User: The target is a carboxymuconolactone decarboxylase-like domain-containing protein from Hymenoscyphus.

Target sequence: MERTPPIEPENLDEKQRPLYDAISGIMDTHYKGKFAYKTPSGAFLGPMQTLLYTPSLANTSFGLQQQLATLPGLPKLARETAILTTSVLYCNKYMQYSHGILAEANGLSNEQIALIKAGRKPDTLDTASSVAYDVATGIITQKGPLGQELWENGVRVLGREGMLALLHYVGFYSYTSVVLNGCNIEAPTHI

Starting nanobody, numbered sequentially along the chain: EVQLVESGGGLVQPGGSLRLSCAASGRTSTIQSMAWFRQAPGQEREFVAGIYVSGGSTLYADSVRGRFTNSRDNSKNTLYLQMNSLRAEDTAVYYCAASPVYVGDLITKPNVFAYWGQGTLVTVSS

Here is the predicted structure of the unmutated complex.
Amino acid sequence: MERTPPIEPENLDEKQRPLYDAISGIMDTHYKGKFAYKTPSGAFLGPMQTLLYTPSLANTSFGLQQQLATLPGLPKLARETAILTTSVLYCNKYMQYSHGILAEANGLSNEQIALIKAGRKPDTLDTASSVAYDVATGIITQKGPLGQELWENGVRVLGREGMLALLHYVGFYSYTSVVLNGCNIEAPTHI
Amino acid sequence: EVQLVESGGGLVQPGGSLRLSCAASGRTSTIQSMAWFRQAPGQEREFVAGIYVSGGSTLYADSVRGRFTNSRDNSKNTLYLQMNSLRAEDTAVYYCAASPVYVGDLITKPNVFAYWGQGTLVTVSS
């Protein structure tokens, strides 16, 4: 049974409508034609699907996502590597779907994406993406403070600003993964 | 619901100044991003200046940087555009826009704004 069904645009209430309009404009600008973030009738899919059910939270949560893109020091390829790795570690199928596509668009090879989705680190990652994979894996799986060696290597490769951006991205997409898994949000399927 | 009302447009000589105001009313506590756009006859709407409510940082189109100043009075929920050194090419209808979300670098795009004012005409003519 759907826990937070997609909301048809004509059924949005007065709190949801302005959020939908603004978020739809942003999503269309970034992702139109890349992956399915709306149904054919325009209802949001994925994280935005669930956010419409908590509209008082939605602008803050989505705003945090938008603000992350302003953080310096983390190359886009390393960012997508960290997000995809996070989605795999949380077993989140929607994020694996959407960020697999975005990772390819940002320069990961299909072989690299397939290995990451299989839970394996590609040995062909560039230095920044290799660090992003290791840090995401370490902080999620070790269940405590990130080890000193991983921290030092992260700062050496990314600088302090890039390392902090990486941690915020992993944290945000861990939060997103938990919400999506709690609401049982699945990836779109083809026939 | 948020309503935006622009004022302060008019006729001005080249090199002159005008100050535009955009008064916001309704659920104004939800506003996270605001911007000025303008539309000249036969042209698409173009970005002029933006401001983020959190942090108060501003962004300007290259064509107005150094001449226009965007500012916000939080106590009055009013956005201001001080326009100095006006040129004929600044002639347009000026629109205020607002979004309930932080729009990031997309603040230059009209489609990320949920709320729009009716516009105020600025004419720069000798």
């Amino acid at each position: 049974m759907e826990r937070t069904p997609p909301i048809e645009p004509e059924n949005l209430d007065e709190k949801q409508r302005p959020l939908y309009d603004a978020i739809s404009g942003i999503m269309d600008t970034h992702y139109k034609g890349k992956f399915a973030y709306k149904t054919p009738s325009g209802a949001f899919l994925g994280p935005m699907q669930t956010l419409l059910y908590t509209p008082s939270l939605a602008n803050t949560s989505f705003g945090l996502q938008q603000q992350l893109a302003t953080l310096p020091g983390l190359p886009k390829l390393a960012r997508e590597t960290a997000i995809l790795t996070t989605s795999v570690l949380y077993c989140n199928k929607y994020m694996q779907y959407s960020h697999g596509i975005l990772a390819e668009a940002n320069g990961l090879s299909n072989e690299q994406i397939a290995l990451i989705k299989a839970g394996r680190k590609p040995d062909t990652l560039d230095t920044a993406s290799s660090v992003a994979y290791d840090v995401a894996t370490g902080i999620i799986t070790q269940k405590g403070p990130l080890g000193q060696e991983l921290w030092e290597n992260g700062v050496r490769v990314l600088g302090r600003e890039g390392m902090l951006a990486l941690l915020h991205y992993v944290g945000f997409y861990s939060y997103t993964s938990v919400v999506l898994n709690g609401c049982n949000i699945e990836a779109p399927t083809h026939i | 619901e948020v309503q935006l009302v622009e004022s302060g447009g008019g006729l001005v000589q080249p090199g002159g100044s005008l100050r535009l105001s955009c008064a916001a009313s309704g659920r104004t506590s939800t506003i996270q991003s605001m911007a000025w756009f303008r539309q000249a006859p036969g042209q698409e709407r173009e970005f002029v200046a933006g401001i983020y409510v959190s942090g108060g940082s501003t962004l300007y189109a290259d064509s107005v940087r150094g001449r226009f100043t965007n500012s916000r009075d939080n106590s009055k929920n009013t956005l201001y555009l001080q326009m100095n050194s006006l040129r004929a090419e600044d002639t347009a209808v000026y629109y205020c826009a607002a979004s309930p979300v932080y729009v990031g670098d997309l603040i230059t795009k009209p489609n990320v704004f949920a709320y729009w004012g009716q516009g105020t005409l600025v004419t720069v003519s000798s």

Reply: All the structures and binding outcomes here are computed predictions, not measurements.

User: What does R27→S/S99→K do to the nanobody?

Reply: This mutant is a far poorer predicted binder, so the starting design remains the parent. In the parent, R27 in CDR1 grazes the target's E14, and S99 in CDR3 grazes the target's A22. The mutant has no reliable pose. Losing a positive charge near E14 could matter, as could crowding A22 with a long lysine, but the two effects can't be separated.

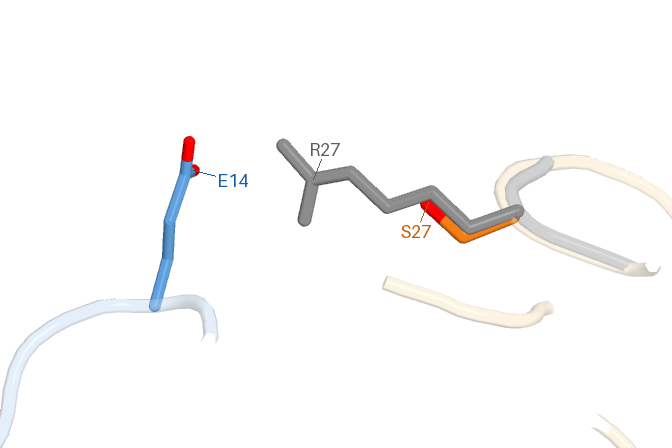
R27→S overlaid on the parent's pose near target E14, with the old side chain gray, the new one orange and target residues blue. Here and below, any dashes link polar atoms that lie close in one sampled model; the description keeps to bonds found in a majority of the models.

User: What about Y115→R, at the end of CDR3?

Reply: Predicted affinity is much lower. The parent's Y115 rests against the target's P18, whereas the arginine mutant can't be placed with confidence. An aromatic ring makes a good flat partner for proline, and a flexible, charged chain probably can't stand in for it.

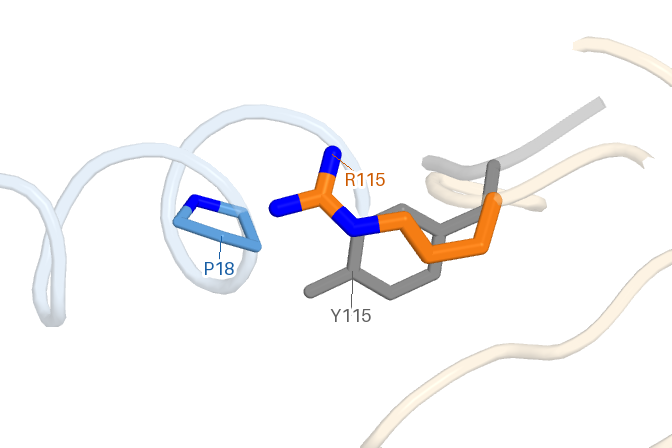
Y115→R beside target P18.

User: How does V103→T/N111→Q fare in the same loop?

Reply: It is predicted to bind about as well as the parent, which stays. V103 sits against the target's I26, while the similarly shaped but more polar threonine only brushes I26 and Q66. N111 lies against the target's G25 and hydrogen-bonds to both its backbone and T29. Glutamine keeps the G25 contact and the T29 bond but drops the backbone bond, which therefore looks dispensable in this pairing.

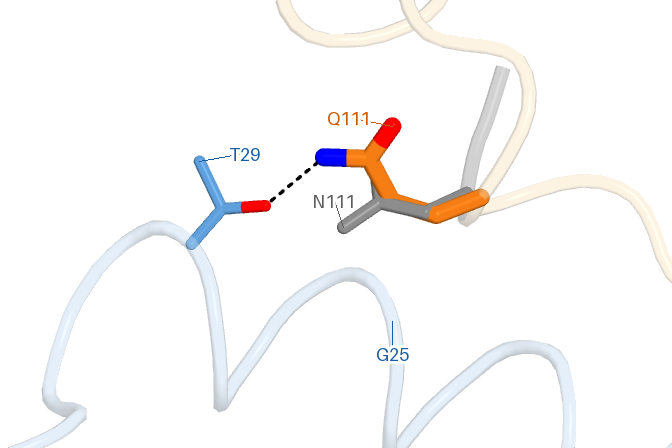
N111→Q with target G25 and T29.

User: And P100→N?

Reply: The mutant is expected to be a much weaker binder. P100 in CDR3 nestles against the target's helical residues P18, L19 and A22, and its backbone hydrogen-bonds to the target's N59. With asparagine, no dependable pose emerges. Proline offers a nonpolar ring and restrains the loop, and asparagine likely gives up both advantages.

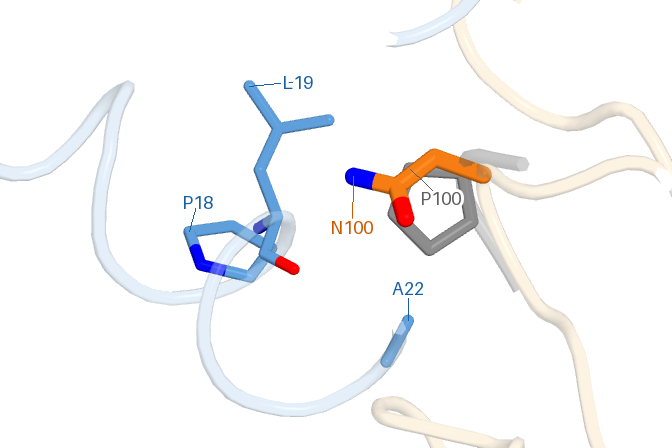
P100→N overlaid on the parent's pose, with target P18, L19 and A22.

User: What happens with N111→R?

Reply: It is predicted to bind far more weakly. The parent's contacts with target G25 and T29 give way to an uncertain pose. Glycine has no side chain, so position 111 lies close to the target helix itself. Glutamine is accommodated there, but arginine may be too long, or its charge unwelcome.

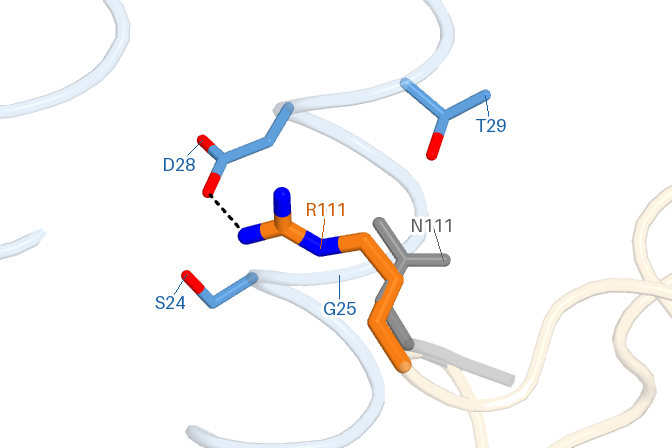
N111→R with target S24, G25, D28 and T29.

User: What does G55→D do, in CDR2?

Reply: This mutant is a better predicted binder and becomes the parent. Neither the glycine nor the aspartate makes lasting contact with the target, so the contacts don't explain the gain. An indirect effect on loop shape or surface charge is possible.

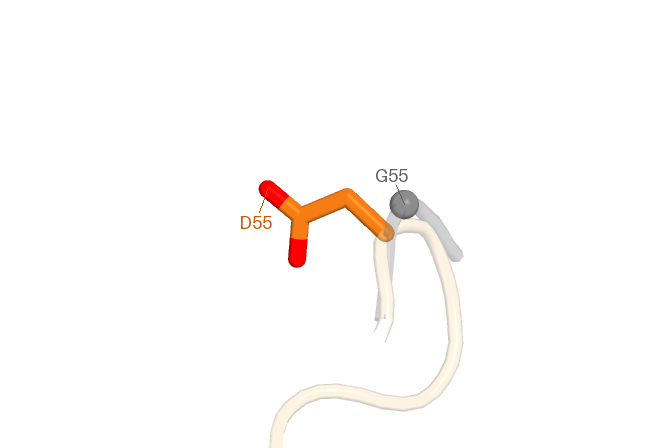
G55→D, with no target residue close enough to draw.

User: How does L106→N compare with that parent?

Reply: Its predicted affinity is far lower. L106 in CDR3 covers the target's I26, T29 and H30, and the asparagine mutant has no convincing placement. The two side chains are similar in size, which suggests that the trouble is setting a polar amide against the hydrophobic I26.

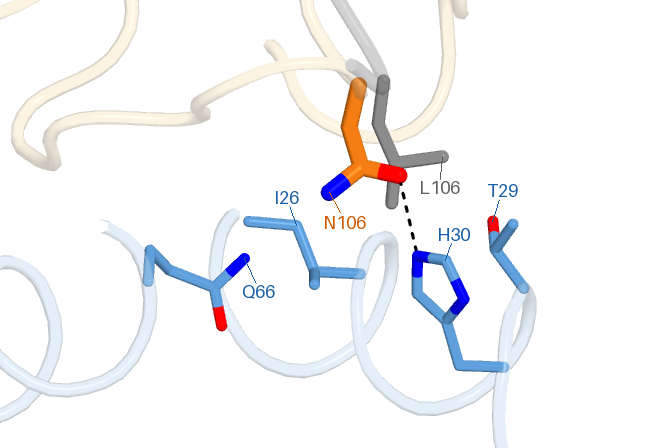
L106→N with target I26, T29, H30 and Q66.

User: What about N111→Y?

Reply: It is predicted to bind much worse. Where asparagine fits against target G25 and bonds to T29, tyrosine leaves the pose unresolved. Tyrosine is uncharged, so bulk is the simplest explanation it shares with arginine. The position seems to have room for a modest amide but little more.

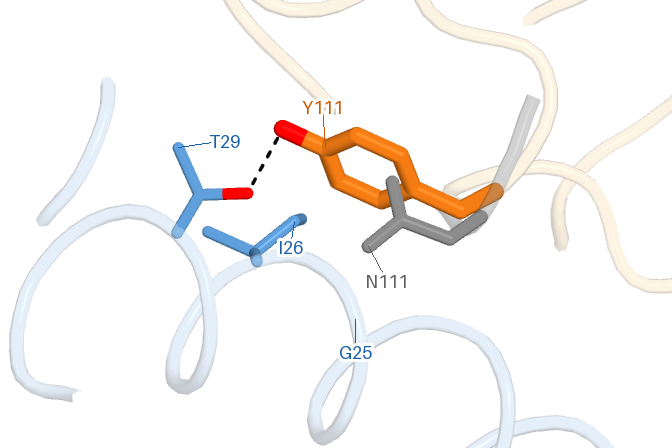
N111→Y with target G25, I26 and T29.

User: And T30→F, in CDR1?

Reply: The mutant is expected to be a weaker binder. The nanobody's T30 only skims the target's N59, and phenylalanine does the same. The contacts give no clear reason for the decline, though a large hydrophobic ring with nothing to bury itself against may be a liability.

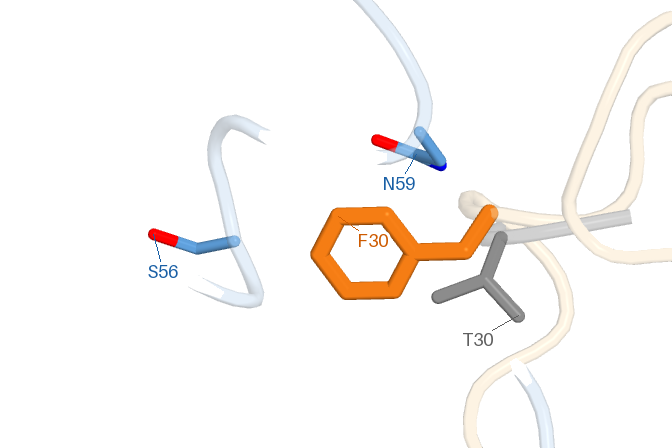
T30→F near target S56 and N59.

User: Does P110→A change anything?

Reply: Predicted affinity is essentially unchanged, and the parent is kept. Neither proline nor alanine at this CDR3 position steadily touches the target. A backbone hydrogen bond appears between the nanobody's T30 and the target's N59, without a net benefit. This proline's rigidity seems unnecessary.

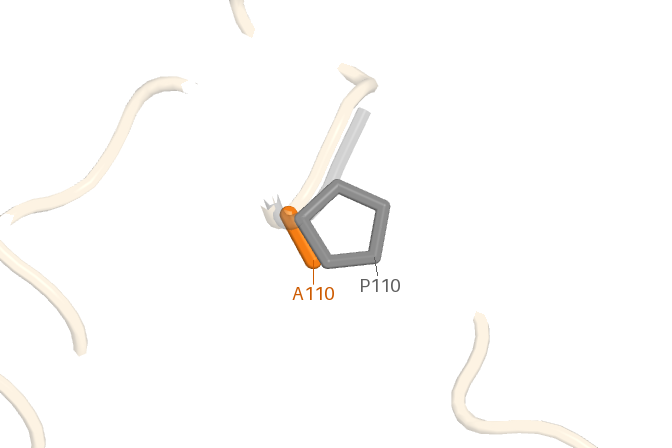
P110→A, with no target residue in drawing range.

User: How does Y102→L/V112→P do?

Reply: It is a poorer predicted binder. In the parent's CDR3, Y102 lies along the target's Q66 and Q67, and V112 touches the target's I26. The mutant's pose is too uncertain to assign contacts. Leucine lacks tyrosine's broad face and hydroxyl, both suited to glutamines, while proline could distort the loop. Either replacement might be responsible.

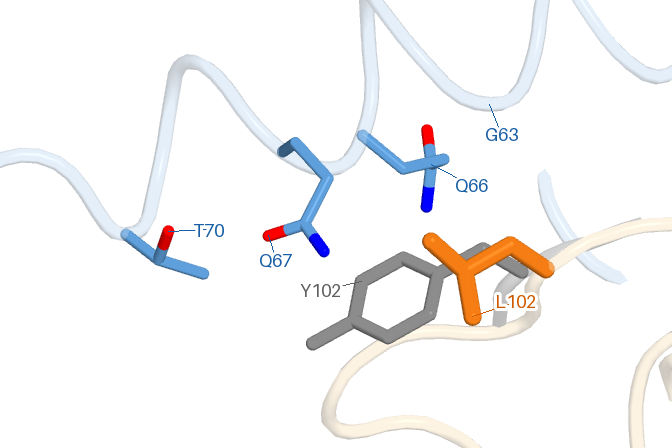
Y102→L with target G63, Q66, Q67 and T70.

User: What about R27→K/V103→I?

Reply: The mutant is predicted to bind far more weakly, although both replacements are conservative. In the current parent, R27 leans on the target's K15 and V103 on its I26, and the mutant yields no trustworthy pose. Isoleucine's extra carbon might crowd a spot that accepts valine and threonine. However, both mutants that lose R27 fare badly, and neither isolates the cause.

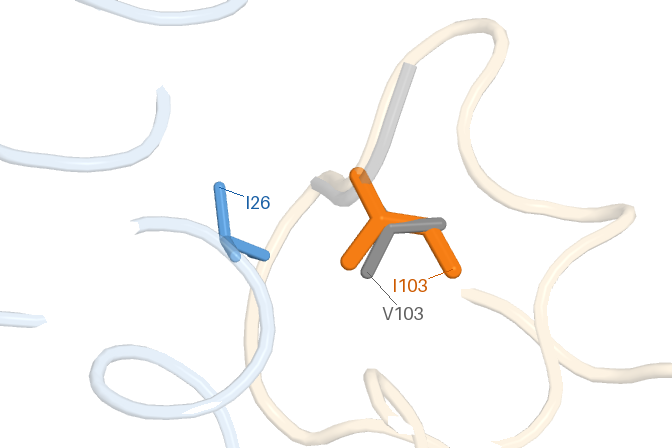
V103→I beside target I26.

User: And L106→I?

Reply: It is expected to bind about as tightly as the parent and isn't carried forward. Isoleucine meets the same target residues as leucine, I26, T29 and H30, consistent with a need for nonpolar character here. Nearby, the nanobody's N111 loses its hydrogen bonds to the target's G25 backbone and T29, so those bonds don't appear essential.

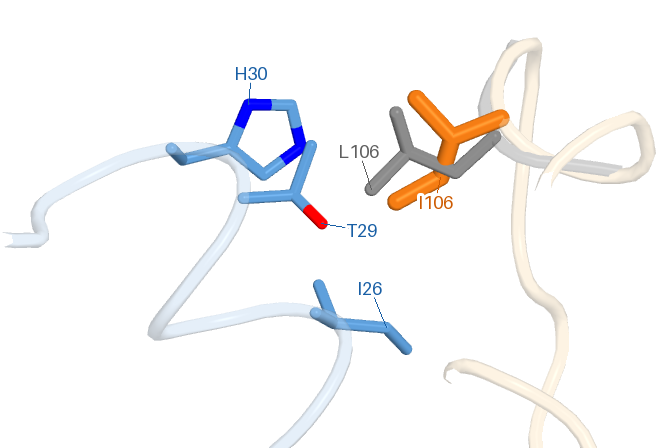
L106→I with target I26, T29 and H30.

User: What does P100→A do?

Reply: Predicted affinity is much lower. Proline's fit against target P18, L19 and A22 and its backbone bond to N59 are replaced by no well-defined pose. Since small, nonpolar alanine fares as badly as asparagine, polarity can't be the whole story. The ring itself probably matters, by filling the space, shaping CDR3 or both.

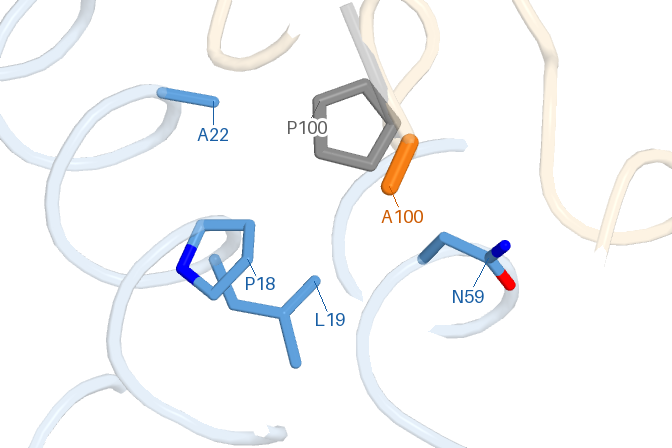
P100→A with target P18, L19, A22 and N59.

User: How about S33→A/T108→D?

Reply: This mutant is predicted to bind more tightly, and it takes over as the parent, with G55→D retained. Position 33 in CDR1 and position 108 in CDR3 make no steady target contact before or after. One replacement removes a hydroxyl and the other adds a negative charge, but the contacts don't account for the gain, and neither can be credited alone.

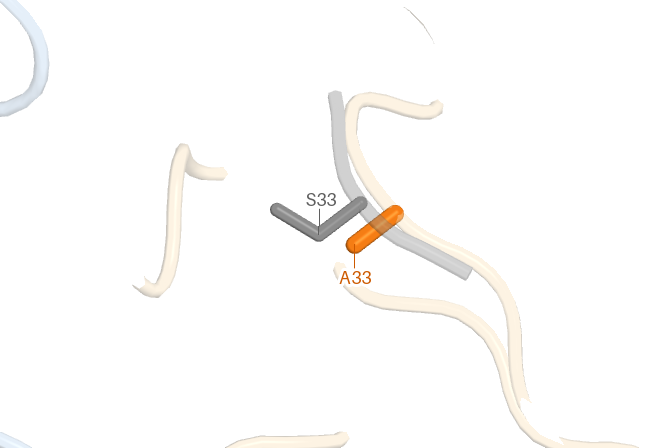
S33→A, with no target residue near enough to show.

User: What happens with S99→K/V101→F?

Reply: It is a much poorer predicted binder. The parent's S99 just reaches the target's A22, while V101 tucks in among the target's I23, N59 and F62. The mutant can't be positioned reliably. Both replacements add bulk on either side of P100, so crowding is plausible. S99→K now features in two heavy losses, but always with a partner, so its share is unknown.

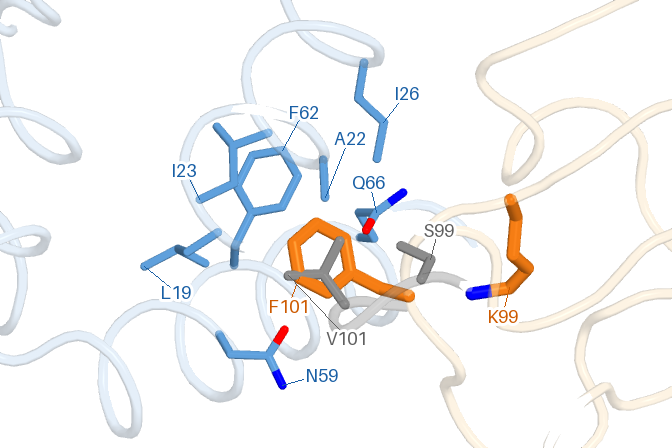
V101→F and S99→K with target L19, A22, I23, I26, N59, F62 and Q66.

User: And L106→V?

Reply: It is expected to be a stronger binder and becomes the parent. Valine keeps leucine's contacts with target I26 and T29 but no longer reaches H30, and the nanobody's V112 gains a contact with target G25. A shorter nonpolar side chain may let the loop settle closer to the helix. That would fit isoleucine making no difference and polar asparagine doing badly.

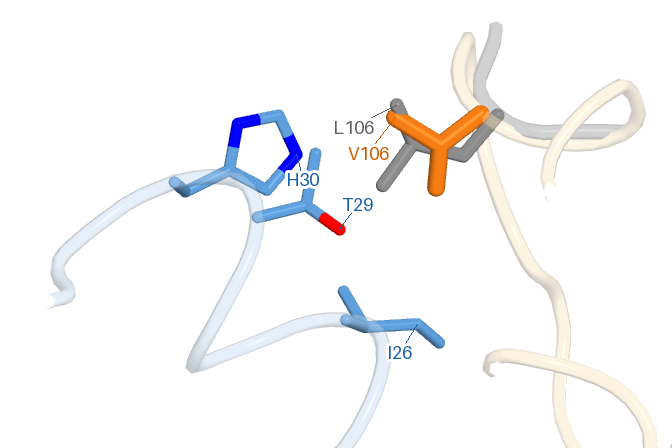
L106→V with target I26, T29 and H30.

User: What does D105→T do next door?

Reply: The mutant is predicted to bind worse, so D105 stays. Aspartate and threonine both make only glancing contact with the target's H30, leaving the loss unexplained by contacts. The carboxylate might interact favorably with the histidine or help hold CDR3 in shape.

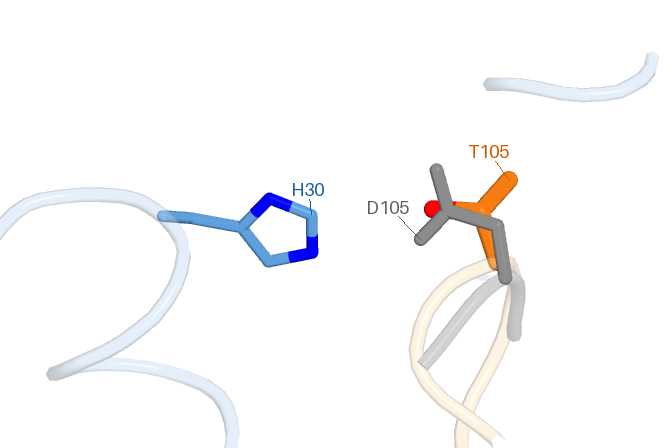
D105→T near target H30.

User: Which design is best overall?

Reply: The one carrying S33→A/G55→D/L106→V/T108→D. It is a far better predicted binder than the starting nanobody, though its modelled interface is only moderately confident.

Final sequence: EVQLVESGGGLVQPGGSLRLSCAASGRTSTIQAMAWFRQAPGQEREFVAGIYVSDGSTLYADSVRGRFTNSRDNSKNTLYLQMNSLRAEDTAVYYCAASPVYVGDVIDKPNVFAYWGQGTLVTVSS

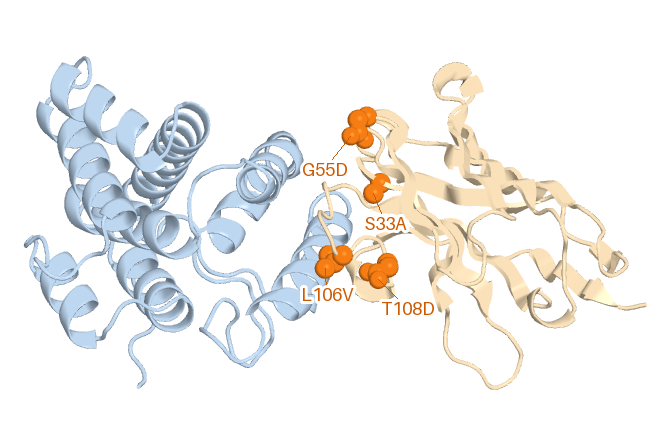
The final complex, with the target pale blue, the nanobody pale orange and side chains that differ from the start as orange spheres.

User: What does this target want from a binder?

Reply: The predictions favor a CDR3 that lays mostly compact, nonpolar side chains against the target's helices. They favor proline at 100, against target P18, L19 and A22, and tyrosine at 115, which joins A114 on P18. The nanobody's V103, V106 and V112 gather around target I26, with valine the best residue tried at 106. N111 sits against target G25, where modest size seems more important than hydrogen bonding. V101 meets target I23, N59 and F62, and Y102 lies on Q66 and Q67 and hydrogen-bonds to Q67. These two and V112 are replaced only in double mutants, so their individual requirements are less certain.

Away from the contacts, the predictions favor D55 and the A33/D108 pair, for reasons that remain unclear. They argue against asparagine or alanine at 100, asparagine at 106, arginine or tyrosine at 111, arginine at 115, phenylalanine at 30 and threonine at 105. More tentatively, they favor keeping R27 and a small residue at 99.